Side-chain changes in a minibinder designed against ribosome-binding factor A

The binder covered a surface of ribosome-binding factor A from Cupriavidus taiwanensis where an exposed strand edge runs beside a helix. This surface offered backbone hydrogen-bonding groups and nonpolar side chains, bordered by polar and charged residues. All structures and outcomes were computational predictions, and none was confirmed by experiment.

Target sequence: MAKKGNISSRNLRISDQIQKDLAEMIQRELRDPRLGLVTLQSVTLTPDYAHAKVYFTVLGADAAETEAILNEKAGYLHSLLFKRLHIHTVPTLHFHHDTSVEHAIEMSRLINEANATRSKDED

Starting binder, 68 residues: SNMYMVGNVEIEGREYSIMAEYKDREAEVDLYDYKTDELLKEFTLKIKKASDLSEEIYKEVIKIIKKQ

The predicted pose of the binder on its target:
């Protein structure tokens, strides 16, 4: 009895390839000075491959403005991706600023500050 | 899975392009001349926190450029 243990892995392989292709395309084809240093965190591809959610963070630019610019350019990036990929359906691209890492960092900072204050008071 | 950082920076009047791949707390970074796409430097950095990726790479690029 053999399990087909790699069915979900196809979605992940295509998602990883899209993420790599997007990084290259953003580097080479998006020359907008309003974009800072963009980190593509992950790509989540729907099971029907119709839609890709692209999670990112940014340094040196406003996150909301960066999100707006990337989504404004999503159609252009989709057309570039279509030329690179040889699959039947190329997903539409939807960029989302990932606040979960920034939130965790801020909570850690607040906790560290609270602990440091208590330590200083115990003299 | 891997994370990718991309962007362009101007340092001392010259434009550079950065492409980085981050996996297993290590960043592999390619630094290019923006106008020519010439690869200027490849390097790696150990970066413990993914949230520090962009800042740590930017700092190292500055250091490389200013030491030339």
């Amino acid at each position: 009895m053999a399990k087909k243990g790699n069915i979900s892995s196809r979605n992940l392989r295509i998602s990883d390839q899209i993420q790599k292709d997007l990084a290259e395309m953003i580097q080479r084809e998006l020359r907008d000075p309003r974009l800072g240093l963009v980190t593509l965190q992950s790509v989540t591809l729907t099971p029907d491959y119709a839609h890709a959610k692209v999670y990112f963070t940014v340094l040196g630019a406003d996150a909301a403005e960066t999100e707006a610019i990337l989504n404004e350019k999503a159609g252009y990036l989709h057309s570039l991706l279509f030329k690179r990929l040889h699959i039947h359906t190329v997903p539409t691209l939807h960029f989302h600023h990932d606040t979960s890492v920034e939130h965790a960092i801020e909570m850690s900072r607040l906790i560290n500050e609270a602990n440091a204050t208590r330590s200083k008071d115990e003299d | 899975s891997n994370m990718y950082m991309v962007g362009n920076v101007e340092i001392e009047g010259r434009e550079y392009s950065i492409m980085a791949e981050y996996k297993d707390r290590e960043a592999e970074v390619d630094l290019y001349d923006y106008k020519t796409d010439e690869l200027l430097k490849e390097f790696t950095l150990k970066i413990k926190k993914a949230s520090d990726l962009s800042e740590e790479i930017y700092k190292e690029v500055i250091k490389i450029i200013k030491k030339q």

In the starting design, the binder's first strand paired with the target's strand edge, with backbone hydrogen bonds from binder Tyr4 to target Leu40 and from binder Val6 to target Val38. The binder's helix lay against target Leu37, Thr39 and Leu59, and a binder loop reached target Arg31. Each candidate was made by changing the running best, initially the starting design, and was compared with it.

1. Tyr4→Ala, in the binder's first strand, made predicted binding far weaker. The tyrosine had rested against Gln19, Lys20 and Ala23 of the target helix, whereas with alanine the binder could not be placed reliably. A methyl group was probably too small to bridge the gap to that helix.

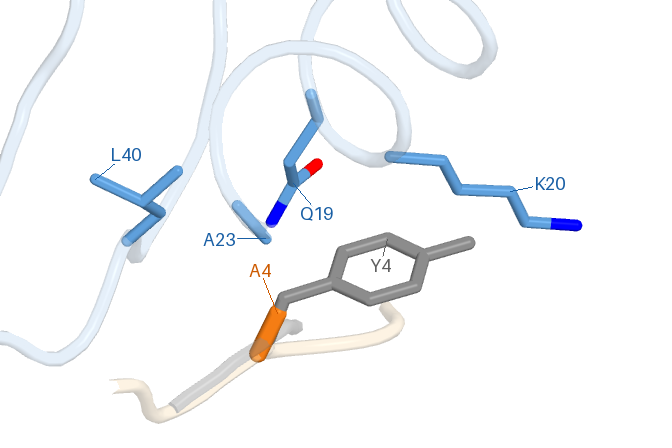
Tyr4→Ala, with the old side chain in gray, the new one in orange, and target Gln19, Lys20, Ala23 and Leu40 in blue. Here and below, any dashes link polar atoms that lie close in one sampled model; the text counts only contacts that most of the models share.

2. With Tyr4→Glu, predicted binding was slightly weaker. Glutamate kept the tyrosine's contacts and added a hydrogen bond to target Gln19, although binder Ser54 lost its hydrogen bond to target Thr39. Its length, and perhaps its negative charge near target Lys20, seemed to replace much of what the ring had supplied.

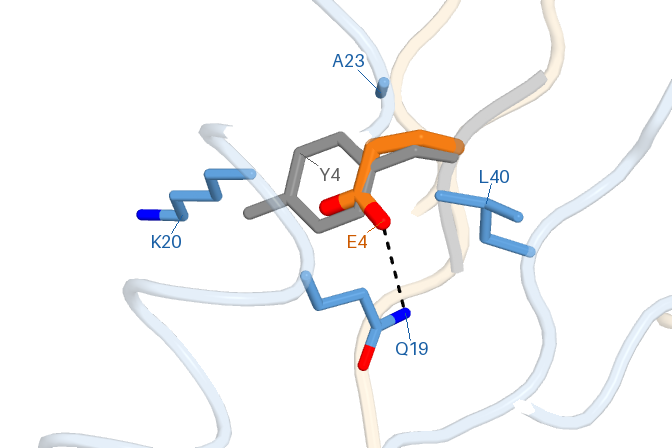
Tyr4→Glu beside target Gln19, Lys20, Ala23 and Leu40.

3. Val6→Ile, further along the first strand, left predicted binding about the same. Both side chains touched target Ala23 and Ile26, but isoleucine exchanged contact with target Gln27 for contact with Val38. The extra carbon apparently redistributed the packing without improving it, and valine stayed.

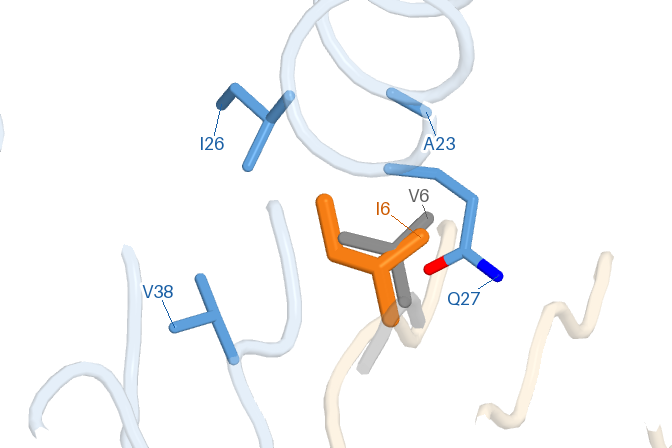
Val6→Ile among target Ala23, Ile26, Gln27 and Val38.

4. Predicted binding was essentially unchanged by Glu28→Asp in the binder's third strand. Neither acidic residue made lasting contact with the target, which probably explained why shortening the side chain mattered little. The change was not kept.

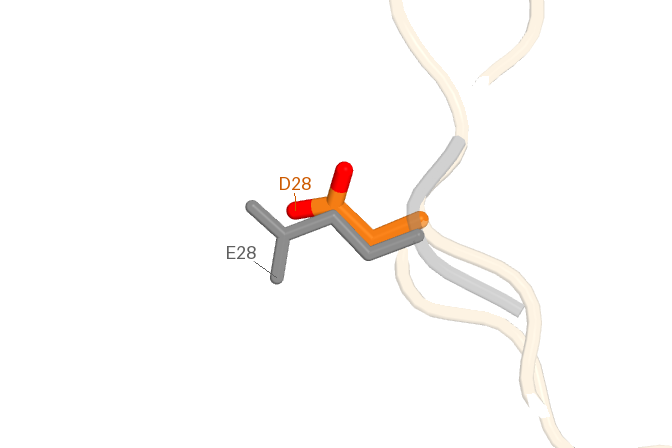
Glu28→Asp, with no target residue close enough to be drawn.

5. Tyr34→Ile, in a binder loop, gave slightly weaker predicted binding. The tyrosine had lain against target Arg31, which isoleucine only grazed, and binder Tyr58 also lost contact with target Leu37. Either loss could have outweighed the new contacts elsewhere, including those of binder Met19 with target Glu24 and Gln27.

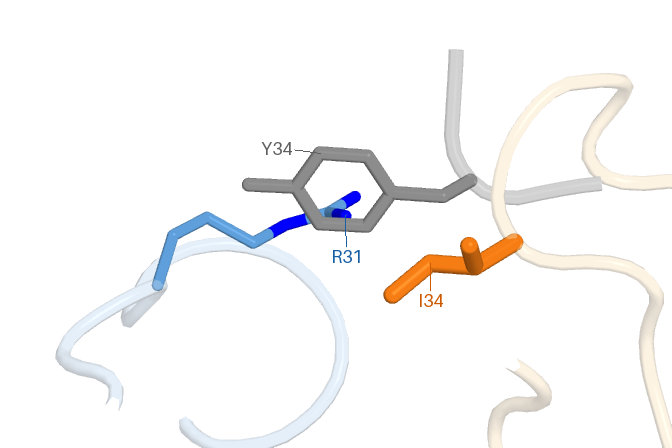
Tyr34→Ile next to target Arg31.

6. After Ile18→Gln in the second strand, predicted binding was slightly weaker. Isoleucine had only brushed target Gln27, and glutamine made similarly marginal contact with target Gln27 and Leu37. The cost may have been indirect, since binder Tyr34 lost its contact with target Arg31.

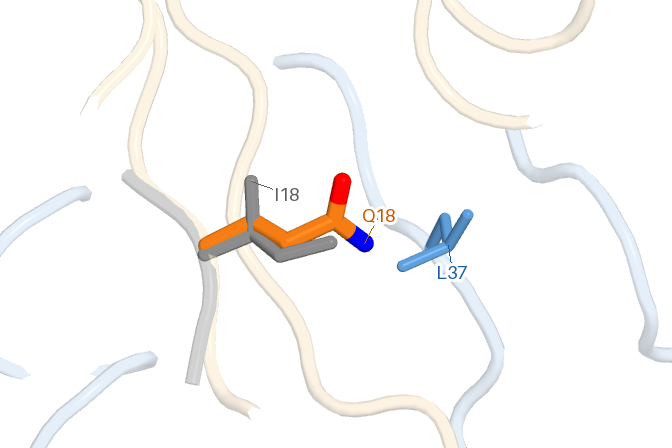
Ile18→Gln near target Leu37.

7. Tyr58→Phe, in the binder's helix, led to weaker predicted binding. Without its hydroxyl, the ring still met target Leu37 and also reached target Met107, Leu110, Ile111 and Ala114, while binder Met3 lost contact with target Thr39. The added nonpolar contacts would ordinarily look favorable and did not explain the result.

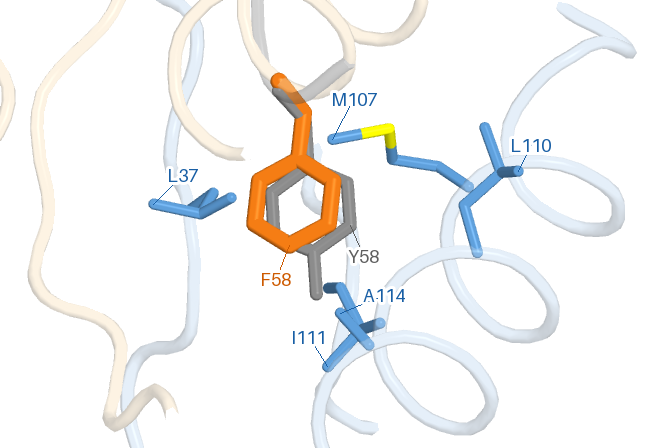
Tyr58→Phe with target Leu37, Met107, Leu110, Ile111 and Ala114, the old binder overlaid on the new pose.

8. Asn2→Gln, in the loop before the first strand, made predicted binding stronger. Both residues formed a backbone hydrogen bond with target Gln19, so the contacts gave no reason for the longer amide's advantage. This candidate became the running best.

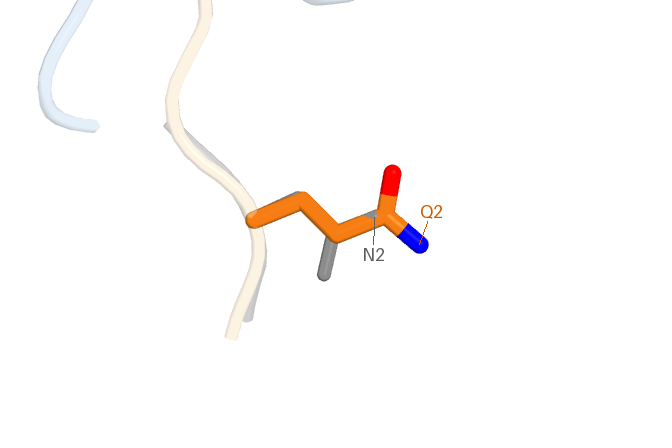
Asn2→Gln, with no target residue near enough to be shown.

9. Leu53→Phe, in the helix, had no appreciable effect on predicted binding. The ring settled against target Thr39, which leucine had scarcely reached. Target Leu37 gained contact with binder Met5 and Ile18 but lost it with binder Val9, so gains and losses may have balanced. Leucine was retained.

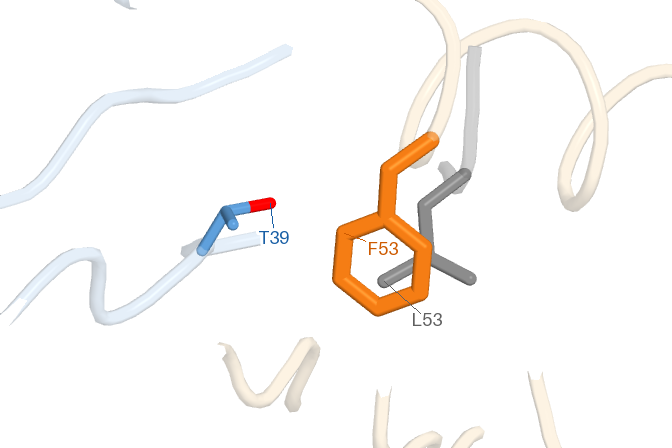
Leu53→Phe beside target Thr39.

10. With Met5→Phe in the first strand, predicted binding was far weaker. Methionine had lain against target Thr39 in the running best, and the phenylalanine candidate had no dependable bound arrangement. A rigid ring may not have fitted beside the paired strands, where a flexible chain could.

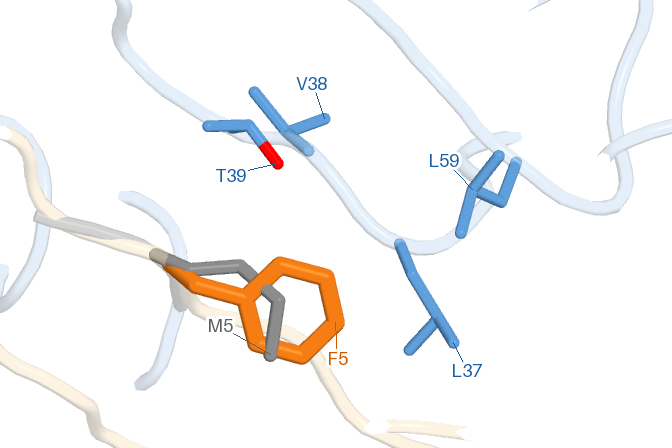
Met5→Phe with target Leu37, Val38, Thr39 and Leu59, the old binder overlaid on the new pose.

11. Val6→Met produced stronger predicted binding. Methionine preserved the backbone hydrogen bond and valine's contacts with target Ala23, Ile26 and Gln27, and it also nestled against target Val38 and Leu40. Its long, unbranched chain probably filled the nonpolar space between the target's helix and strand more completely. Met6 was carried forward with Gln2.

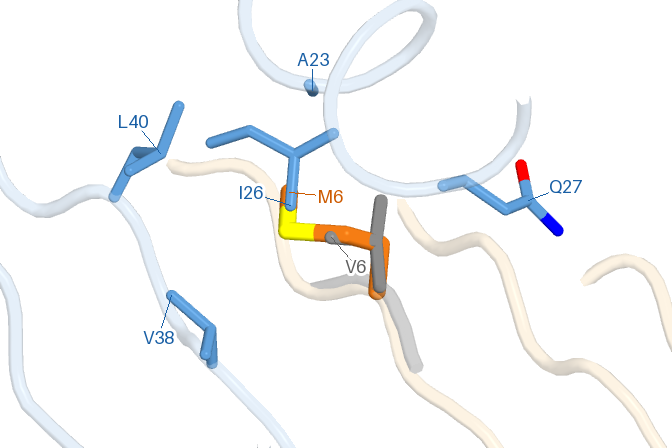
Val6→Met among target Ala23, Ile26, Gln27, Val38 and Leu40.

12. Met6→Val, Gly13→Lys and Ser54→Pro together made predicted binding far weaker. Valine gave up side-chain contact with target Ala23, Val38 and Leu40, while binder loop position 13 had no stable target contact before or after. In the binder's helix, proline lost serine's hydrogen bond to target Thr39 and its contact with target Leu59, touching target His103 instead. Proline can also distort a helix, but the loss could not be assigned to any single change.

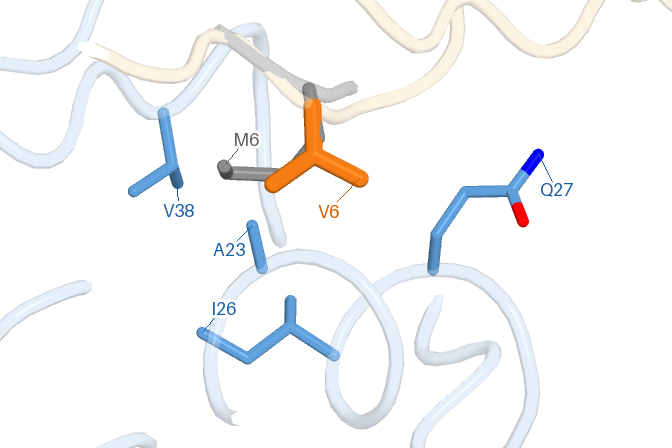
Met6→Val with target Ala23, Ile26, Gln27 and Val38, the old binder overlaid on the new pose.

13. Tyr34→Leu, Lys59→Leu and Ile62→Val together made predicted binding stronger. Binder Leu34 stayed against target Arg31, though without the backbone hydrogen bond that Tyr34 had made, and binder Ser17 gained a hydrogen bond to target Gln27. Binder helix positions 59 and 62 had no persistent target contact in either form, so any contribution from them was presumably indirect. No change could be credited alone, and all three entered the running best.

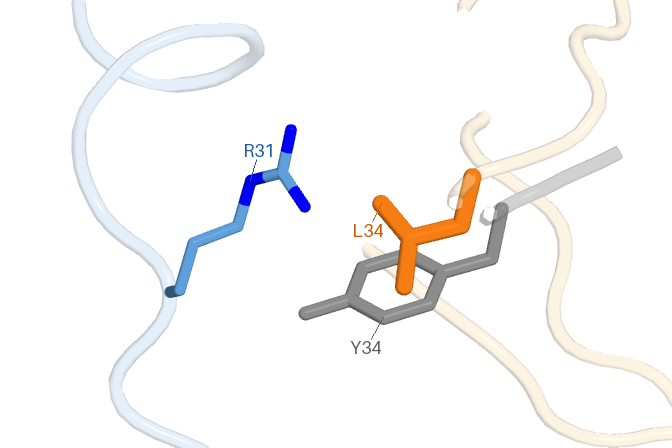
Tyr34→Leu next to target Arg31.

14. Following Tyr4→Val, predicted binding was weaker. Valine maintained the backbone hydrogen bond to target Leu40 and touched target Gln19 and Ala23, but fell short of Lys20. Binder Met5 and Leu34 also lost contact with target Leu37 and Arg31, respectively. Taken with the alanine and glutamate candidates, this suggested that position 4 needed enough length to lie along the target helix.

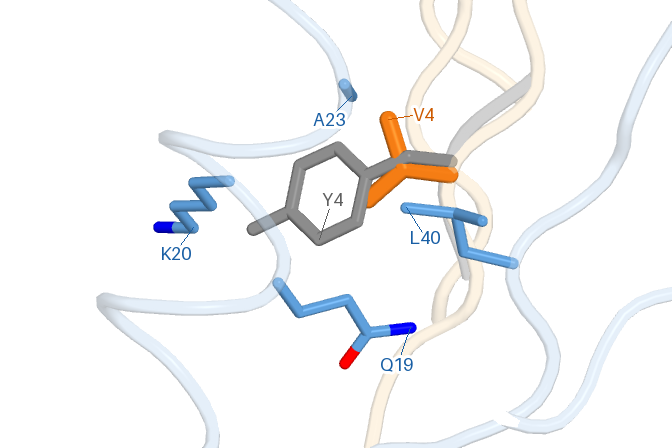
Tyr4→Val beside target Gln19, Lys20, Ala23 and Leu40.

15. The combination of Tyr4→Ser, Met5→Thr and Met6→Ile gave far weaker predicted binding. Serine hydrogen-bonded to target Gln19 but lost the ring's packing against the helix. Threonine kept methionine's contacts and added a hydrogen bond to target Thr39, while the isoleucine side chain missed target Gln27 and Val38. The new hydrogen bonds apparently did not repay the lost packing, although the individual effects could not be separated.

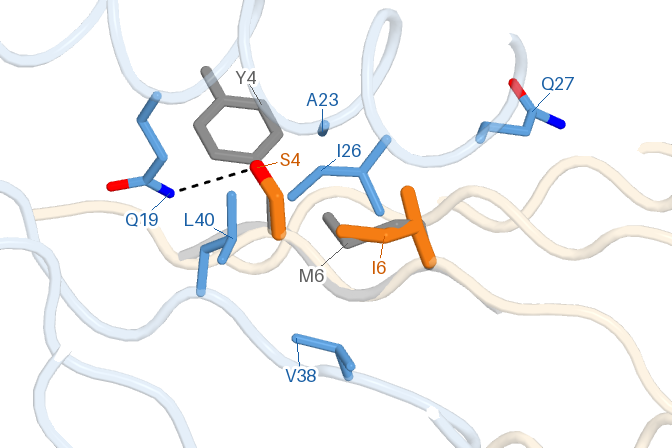
Met6→Ile and Tyr4→Ser with target Gln19, Ala23, Ile26, Gln27, Val38 and Leu40, the old binder overlaid on the new pose.

16. Met6→Leu left predicted binding far weaker. Leucine retained the backbone hydrogen bond and the contacts with target Ala23, Ile26, Gln27 and Leu40, but its side chain no longer met Val38. A branched chain may have fitted this space less well than methionine, though the contacts alone did not account for so large a loss.

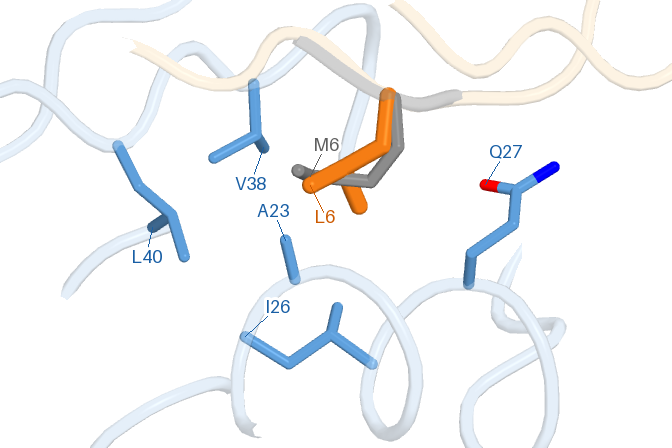
Met6→Leu with target Ala23, Ile26, Gln27, Val38 and Leu40, the old binder overlaid on the new pose.

The best design overall was candidate 13, which carried Asn2→Gln, Val6→Met, Tyr34→Leu, Lys59→Leu and Ile62→Val. Its predicted binding was far stronger than that of the starting design, and its interface was modelled with confidence.

Final binder: SQMYMMGNVEIEGREYSIMAEYKDREAEVDLYDLKTDELLKEFTLKIKKASDLSEEIYLEVVKIIKKQ

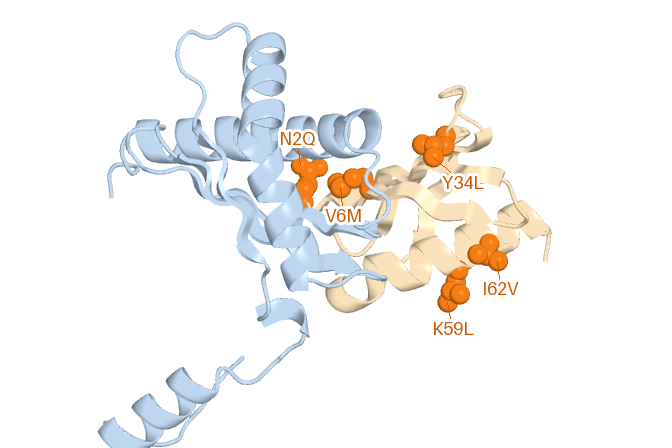
The whole final complex, with the target in pale blue, the binder in pale orange and the side chains that differ from the start as orange spheres.

Against this target, the predictions favored a binder strand paired with the backbone of target Val38 and Leu40, with binder positions 4 to 6 at the heart of the interface. Position 4 did best with a large side chain spanning target Gln19, Lys20 and Ala23, tyrosine being slightly ahead of glutamate. Position 5 suited flexible methionine over target Leu37 and Thr39. At position 6 they favored a long, unbranched nonpolar chain, again methionine, between the target's helix and strand. Glutamine was preferred to asparagine at position 2 for no evident structural reason.

Around this core in the final model, binder Ser17 and Met19 met the target helix, and binder Ser54 and Tyr58 engaged target Thr39 and Leu37, respectively. Target Arg31 lay against binder Leu34 and formed a salt bridge with binder Asp37. The predictions disfavored short side chains at binder position 4, phenylalanine at 5 or 58, leucine at 6 and the combination that included proline at 54, and slightly disfavored glutamine at 18 and isoleucine at 34. Added contacts or hydrogen bonds did not by themselves signal stronger predicted binding.